The target is actin-related protein 2/3 complex subunit 3: MFLERGTVTEMPAYNSTFVGDGHDRLVGNFVLLPLNTRFRGPAYAANSDYDIVDECLDLFRANSFFKNFEIKSPADRVLVYGILFTNSCLGQLRPGMSYNEAVKALTNLALDSFTLPGTVGFPLNNVYSVPVEDGAQMELLKGYLQQLRQELATRLLDRVYGAEKAQPSKFWLAFTRRKFMNKAL

The starting design is a 67-residue minibinder: SLNREFIPLINAVEYIVDNYSKDPELTKKSKKTIKKFRKIFKKNKKDAELIYKMMLQLMKIADAVLQ

Backbone model:
Amino acid sequence: MFLERGTVTEMPAYNSTFVGDGHDRLVGNFVLLPLNTRFRGPAYAANSDYDIVDECLDLFRANSFFKNFEIKSPADRVLVYGILFTNSCLGQLRPGMSYNEAVKALTNLALDSFTLPGTVGFPLNNVYSVPVEDGAQMELLKGYLQQLRQELATRLLDRVYGAEKAQPSKFWLAFTRRKFMNKAL
Amino acid sequence: SLNREFIPLINAVEYIVDNYSKDPELTKKSKKTIKKFRKIFKKNKKDAELIYKMMLQLMKIADAVLQ
């Protein structure tokens, strides 16, 4: 049987470069990658200025075209979550929205209660497996995701509004109607 | 940085064209456009409006291939 179909499943631009990072800090199959953050929570500091939050934002638009995503390392589960949350953030923004309005909207979204990956009601649960009966581990995951969500919201605002803080970037708003893997948080 | 944002996008669209397009004429036209956009970006890395226009065209190429 000849299996060559012309499809390439490997593209460096899609998958996380943080392969092997954070291997000893798992909640189920969710790796708690280091974060450069001042928000309180369990994340360790990253070894460089570039962390998984930056990568989520850099790879968001490139991944927005795909309905399927192959997990190649534990870091990809964090990347997938970050892309889904970035899409939710963009959904709060509209043309002409002031910076102050956007800060309020995204801060509220980041701090709202949220469904944990791997629990009932979360999209893409085939990707995540978490020990729902272990309250301490689930609180660890929740605290980590609170940090991740706040960093994503904050840094997305910086990219969308830039230093001028006048108008939201059309470069970002063009992606508000795309759904990574046909899922939304 | 626009380099960290635009390069993954154009690489993804090129991958889509190379692996999913079933129309030789669309493939030929799209790869010519992608090659041109790489040159334009290299020379105009800080021109946000030009990069935005290129991004929109790349999205149209990807949509045409993926339907």

The binder's first and third helices lie against a target surface that includes the aromatic residues Tyr14, Phe65, Phe66, Phe171 and Phe175 and the positively charged Arg61 and Arg178. Nothing here comes from an experiment: all structures and effects on binding are computed. Each round makes one swap in the binder, starting from the best design so far and compared with it.

## Round 1: Tyr15

Tyr15, in helix 1, rests against the target's Val8, Tyr14 and Phe66. Does swapping tyrosine 15 to phenylalanine weaken binding?

No, predicted binding looks unaffected, and tyrosine stays. The new ring meets the target's Met11, Pro12 and Phe66, suggesting that the hydroxyl is dispensable.

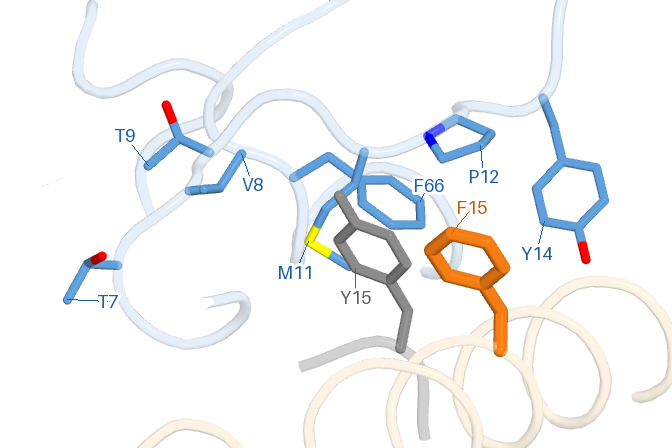
Tyrosine 15 to phenylalanine, with the old side chain gray, the new one orange, and target residues including Val8, Met11 and Phe66 blue. Throughout, dashed lines are the polar contacts of just the one model drawn; the text follows the consensus of the predictions, so the two can differ.

## Round 2: Ala12

Ala12, in helix 1, sits against the target's Tyr14 and Ala62. Is the alanine 12 to glutamate variant going to bind worse?

Yes, it is predicted to bind worse and is dropped. No reliable binding arrangement emerges, perhaps because a longer, charged side chain suits this nonpolar spot poorly.

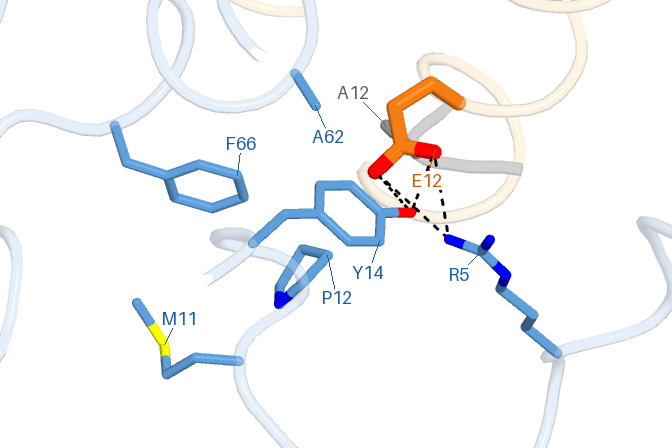
Alanine 12 to glutamate, beside the target's Tyr14, Ala62 and Phe66.

## Round 3: Arg4

Arg4, in helix 1, only grazes the target's Tyr50 and Asp58. Does changing arginine 4 to lysine improve binding?

No, computed binding stays about the same, so arginine remains. Lysine makes no lasting target contact, but it keeps the positive charge, and there was probably little packing to lose.

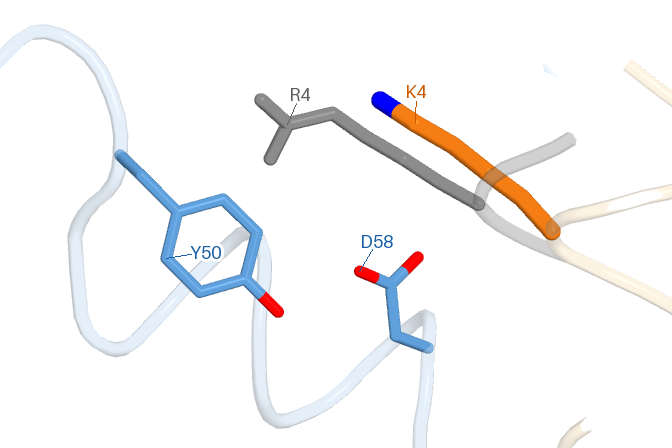
Arginine 4 to lysine, near the target's Tyr50 and Asp58.

## Round 4: Glu5

Glu5, in helix 1, lies against the target's Arg61 and forms a salt bridge with it. Does swapping glutamate 5 to lysine favour or disfavour binding?

It disfavours binding in the model and is discarded. The binder's placement becomes uncertain, plausibly because an attraction to Arg61 turns into a repulsion.

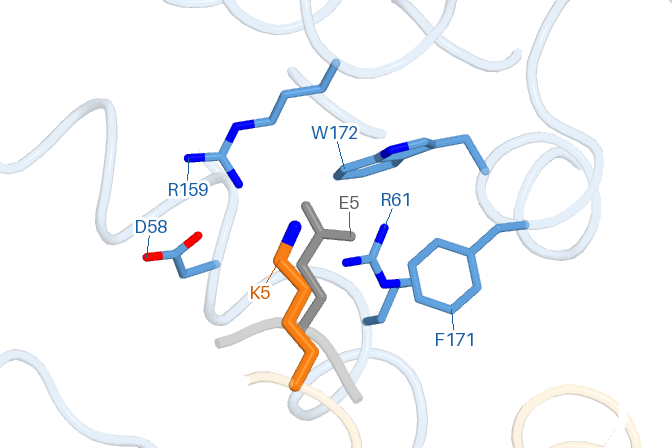
Glutamate 5 to lysine, near the target's Asp58, Arg61 and Arg159.

## Round 5: Lys46

Lys46, in a binder loop, has no steady contact with the target. Is lysine 46 to asparagine a neutral change?

Yes, the prediction is neutral, and lysine stays. Asparagine makes no steady contact either, so this position probably matters little, although the binder's Tyr15 picks up the target's Pro12.

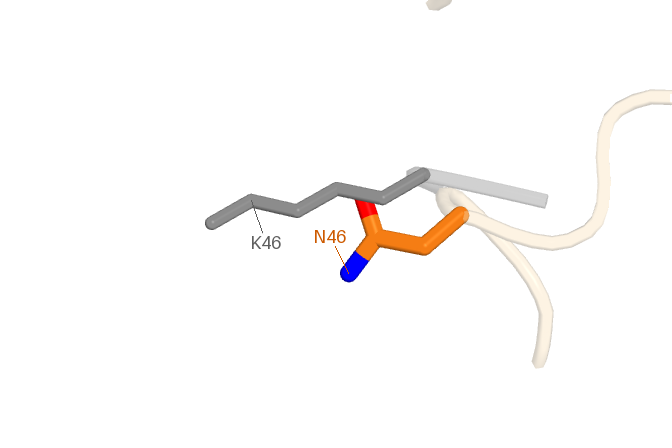
Lysine 46 to asparagine, with no target residue close enough to draw.

## Round 6: Asp63

Asp63, in helix 3, forms a salt bridge with the target's Arg178. What does swapping aspartate 63 to glutamate do to target engagement?

Engagement is predicted to be much stronger, making this the best design so far. The salt bridge persists while the binder shifts: its Met55, Leu56 and Met59 gain contacts with the target's Arg61, Phe171 and Arg178, respectively, and some others are lost. Glutamate's extra methylene may let helix 3 settle more comfortably while holding the charge pair.

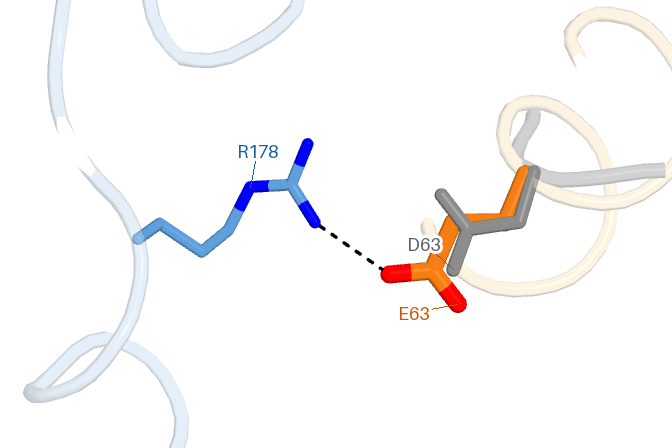
Aspartate 63 to glutamate, beside the target's Arg178.

## Round 7: Lys53

Lys53, in helix 3, just brushes the target's Phe171. Does changing lysine 53 to glutamate weaken binding?

Yes, predicted binding falls sharply, and lysine is retained. Glutamate finds no steady partner, and the binder moves, parting its Met55 and Met59 from the target's Arg61 and Arg178. The charge reversal may disturb how helix 3 sits, though so light an original contact explains little.

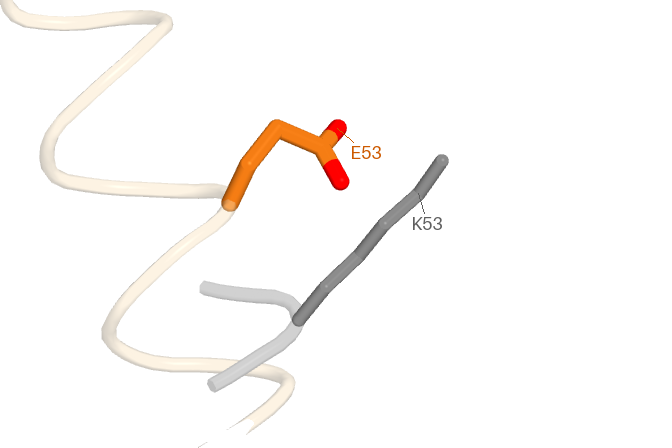
Lysine 53 to glutamate, with no target residue close enough to draw.

## Round 8: Glu49

Glu49, also in helix 3, makes only glancing contact with the target's Phe171. Will the glutamate 49 to glutamine variant bind worse?

Yes, far worse by the prediction, so it is set aside. The model cannot place the binder with confidence. The swap removes a charge while nearly preserving shape, and the contacts do not explain the damage.

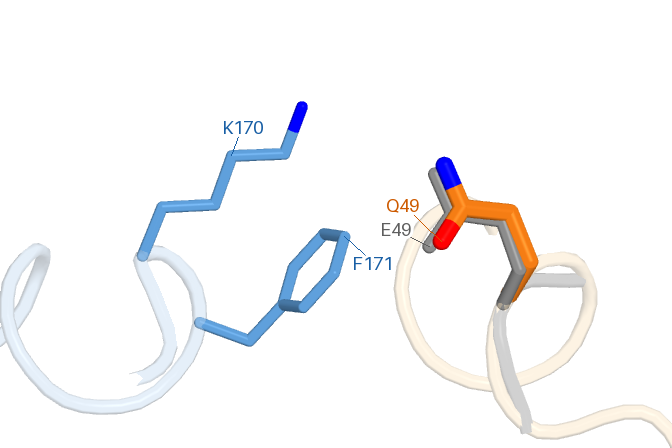
Glutamate 49 to glutamine, laid onto the earlier design's pose near the target's Lys170 and Phe171.

## Round 9: Ala62

The binder's Ala62, in helix 3, lies against the target's Phe65. Does swapping alanine 62 to valine make it bind better?

No, it is expected to bind much worse, and alanine stays. No dependable arrangement is found. Branched valine may crowd Phe65, and it also favours a helix less than alanine does.

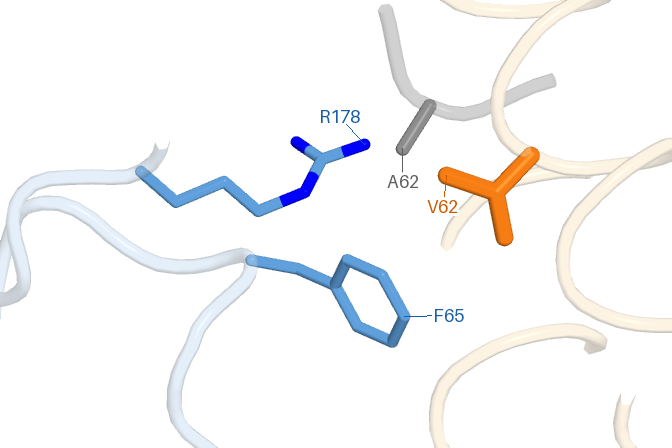
Alanine 62 to valine, near the target's Phe65 and Arg178.

## Round 10: Arg4

In the best design so far, Arg4 rests against the target's Tyr50 and Asp58. Does arginine 4 to histidine help or hinder binding?

It strongly hinders modelled binding and is dropped. Histidine keeps both contacts and even hydrogen-bonds to Asp58, while the binder's Met59 loses the target's Arg178. Since lysine was tolerated earlier, a positive charge near Asp58 may be what counts, and histidine is mostly uncharged.

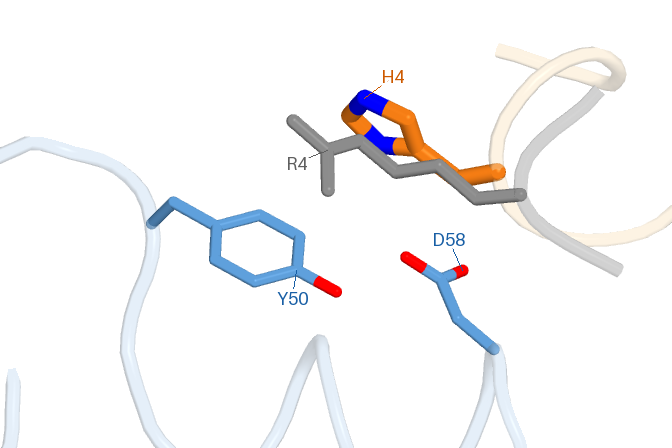
Arginine 4 to histidine, beside the target's Tyr50 and Asp58.

## Round 11: Leu66

Leu66, near the end of helix 3, leans on the target's Phe65. Is leucine 66 to tyrosine neutral for binding?

No, it is predicted to be highly detrimental, so leucine remains. The variant has no well-defined placement on the target, possibly because a rigid ring with a polar tip cannot fit where leucine does.

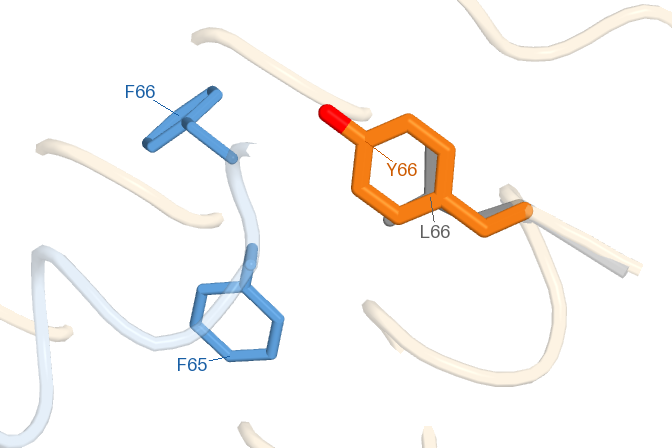
Leucine 66 to tyrosine, laid onto the earlier design's pose near the target's Phe65 and Phe66.

## Round 12: Tyr52

Tyr52, in helix 3, packs against the target's Phe171. What follows for engagement from swapping tyrosine 52 to glutamate?

The model expects stronger engagement, and this becomes the best design so far. Glutamate still touches Phe171 and adds a salt bridge with the target's Arg61. Its carbon stem apparently supplies enough packing while its charged tip gains a partner.

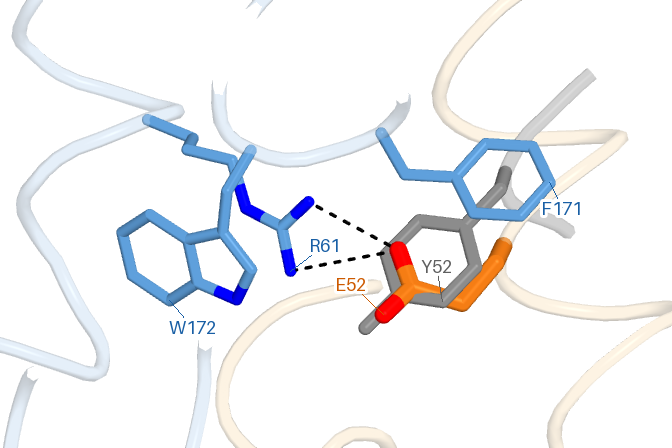
Tyrosine 52 to glutamate, near the target's Arg61, Phe171 and Trp172.

## Round 13: Glu52

Glu52 now touches the target's Phe171 and pairs with its Arg61. Does changing glutamate 52 to methionine weaken binding?

Yes, it does in the prediction, and glutamate is kept. Methionine preserves the Phe171 contact but cannot form the salt bridge. Tyrosine and methionine both offer packing without charge, which points to the charge as glutamate's advantage.

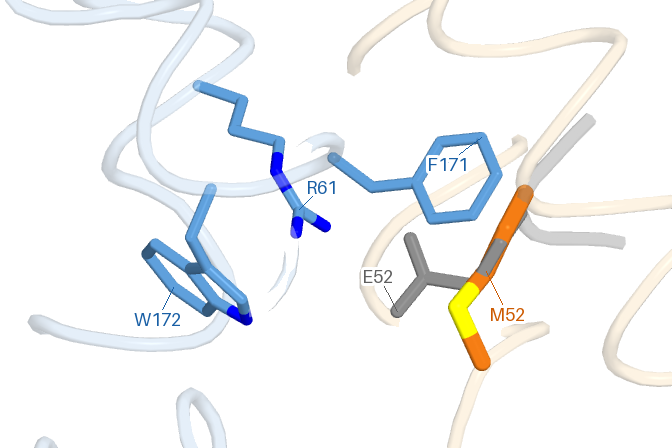
Glutamate 52 to methionine, near the target's Arg61, Phe171 and Trp172.

## Round 14: Pro8

Pro8, in helix 1, nestles against the target's Tyr14 and Leu59. Is the proline 8 to aspartate variant going to bind worse?

Yes, computed binding is far worse, so proline stays. Aspartate still touches Tyr14 and makes a backbone hydrogen bond to it, but loses Leu59, and the binder's Arg4 and Leu9 lose contacts too. A carboxylate is probably a poor substitute for proline's nonpolar ring here.

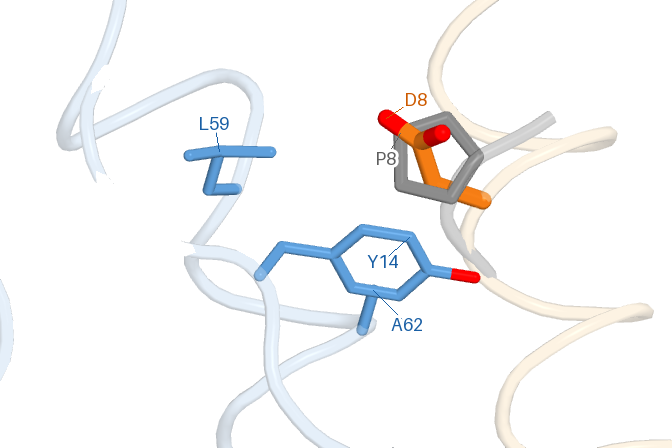
Proline 8 to aspartate, beside the target's Tyr14, Leu59 and Ala62.

## Round 15: Val17

Val17, in helix 1, has no regular partner on the target. Does swapping valine 17 to aspartate improve binding?

No, predicted binding is about the same, and valine remains. Aspartate finds no partner either, which likely explains why such different chemistry is tolerated.

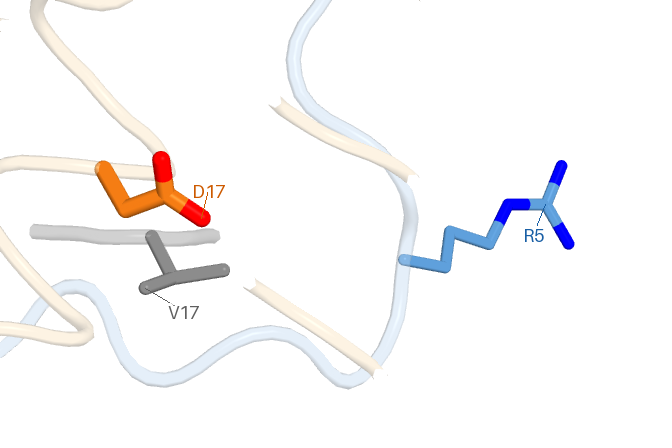
Valine 17 to aspartate, near the target's Arg5.

## Round 16: Leu9

Leu9, in helix 1, sits among the target's Ala62, Phe65 and Phe175. Does leucine 9 to tryptophan favour or disfavour binding?

It heavily disfavours predicted binding and is discarded. Tryptophan keeps those contacts and also reaches the target's Arg61 and Phe171, but the binder shifts and its Glu52 loses the salt bridge to Arg61. The bulky ring seems to gain its contacts at its neighbours' expense.

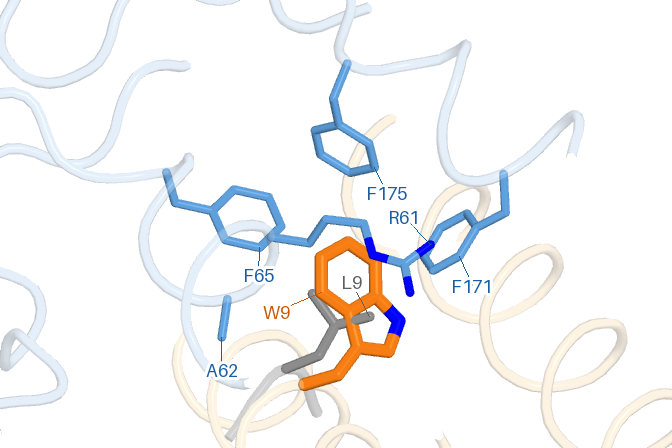
Leucine 9 to tryptophan, among the target's Arg61, Ala62, Phe65, Phe171 and Phe175.

## Round 17: Glu5

Glu5 now forms salt bridges with the target's Arg61 and Arg159, while lying against the like-charged Asp58. In this setting, is glutamate 5 to lysine neutral?

No, the model finds it very detrimental, and glutamate stays. Lysine touches Arg159, but both salt bridges vanish and the binder moves. Pairing with the arginines appears to outweigh any repulsion from Asp58.

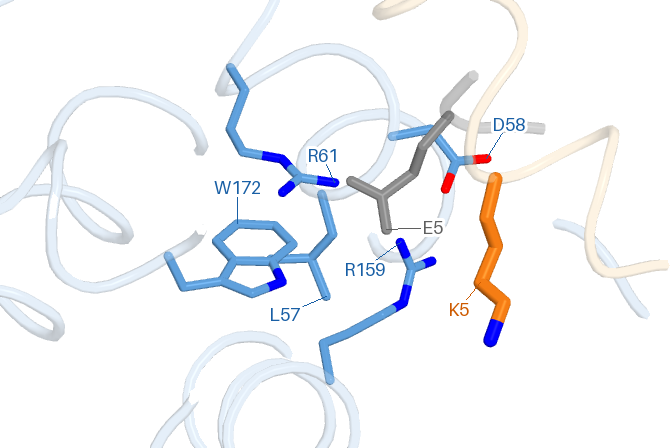
Glutamate 5 to lysine, near the target's Asp58, Arg61 and Arg159.

## Round 18: Met59

The binder's Met59, in helix 3, lies against the target's Phe65, Ala174 and Phe175. How does swapping methionine 59 to lysine affect engagement?

Stronger engagement is predicted, so the swap is kept. Lysine retains all these contacts and adds a hydrogen bond to the backbone of Ala174. Its long carbon chain probably stands in for methionine, while its amino group engages a carbonyl oxygen.

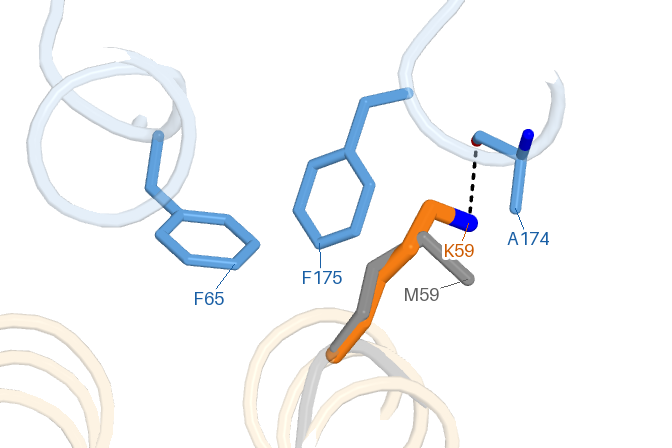
Methionine 59 to lysine, beside the target's Phe65, Ala174 and Phe175.

## What the target wants

The best design overall combines aspartate 63 to glutamate, tyrosine 52 to glutamate and methionine 59 to lysine. It has a confidently modelled interface and is predicted to bind far better than the start.

Its sequence is: SLNREFIPLINAVEYIVDNYSKDPELTKKSKKTIKKFRKIFKKNKKDAELIEKMMLQLKKIAEAVLQ

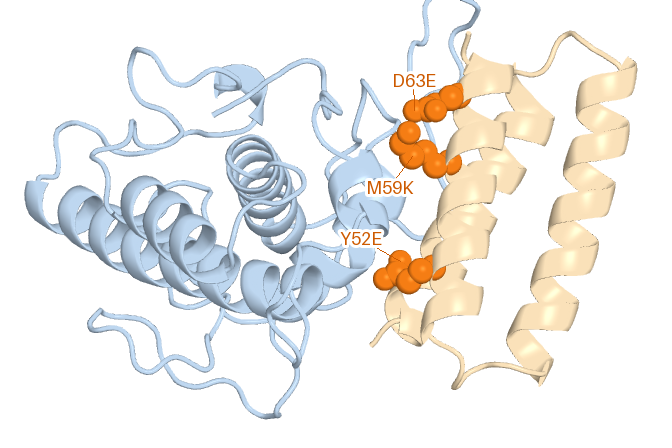
The whole final complex, with the target pale blue, the binder pale orange and the side chains that differ from the start as orange spheres.

The predictions favour acidic side chains facing the target's arginines: binder Glu5 with Arg61 and Arg159, Glu52 with Arg61, and Glu63 with Arg178, where glutamate outdoes aspartate. They also favour lysine at binder position 59, which combines packing with a backbone hydrogen bond, and seemingly a positive charge at position 4.

The binder's nonpolar contacts come largely from Leu9, Ala12, Ile16, Ala62 and Leu66 around the target's Phe65 and Phe66, with Pro8 against the target's Leu59 and Leu56 against its Phe171. The predictions argue against bulkier side chains at binder positions 9, 62 and 66, acids at 8 and 12, and lysine at 5. They also favour leaving the binder's Glu49 and Lys53 alone despite their light contacts, whereas positions 15, 17 and 46 tolerate the swaps tried.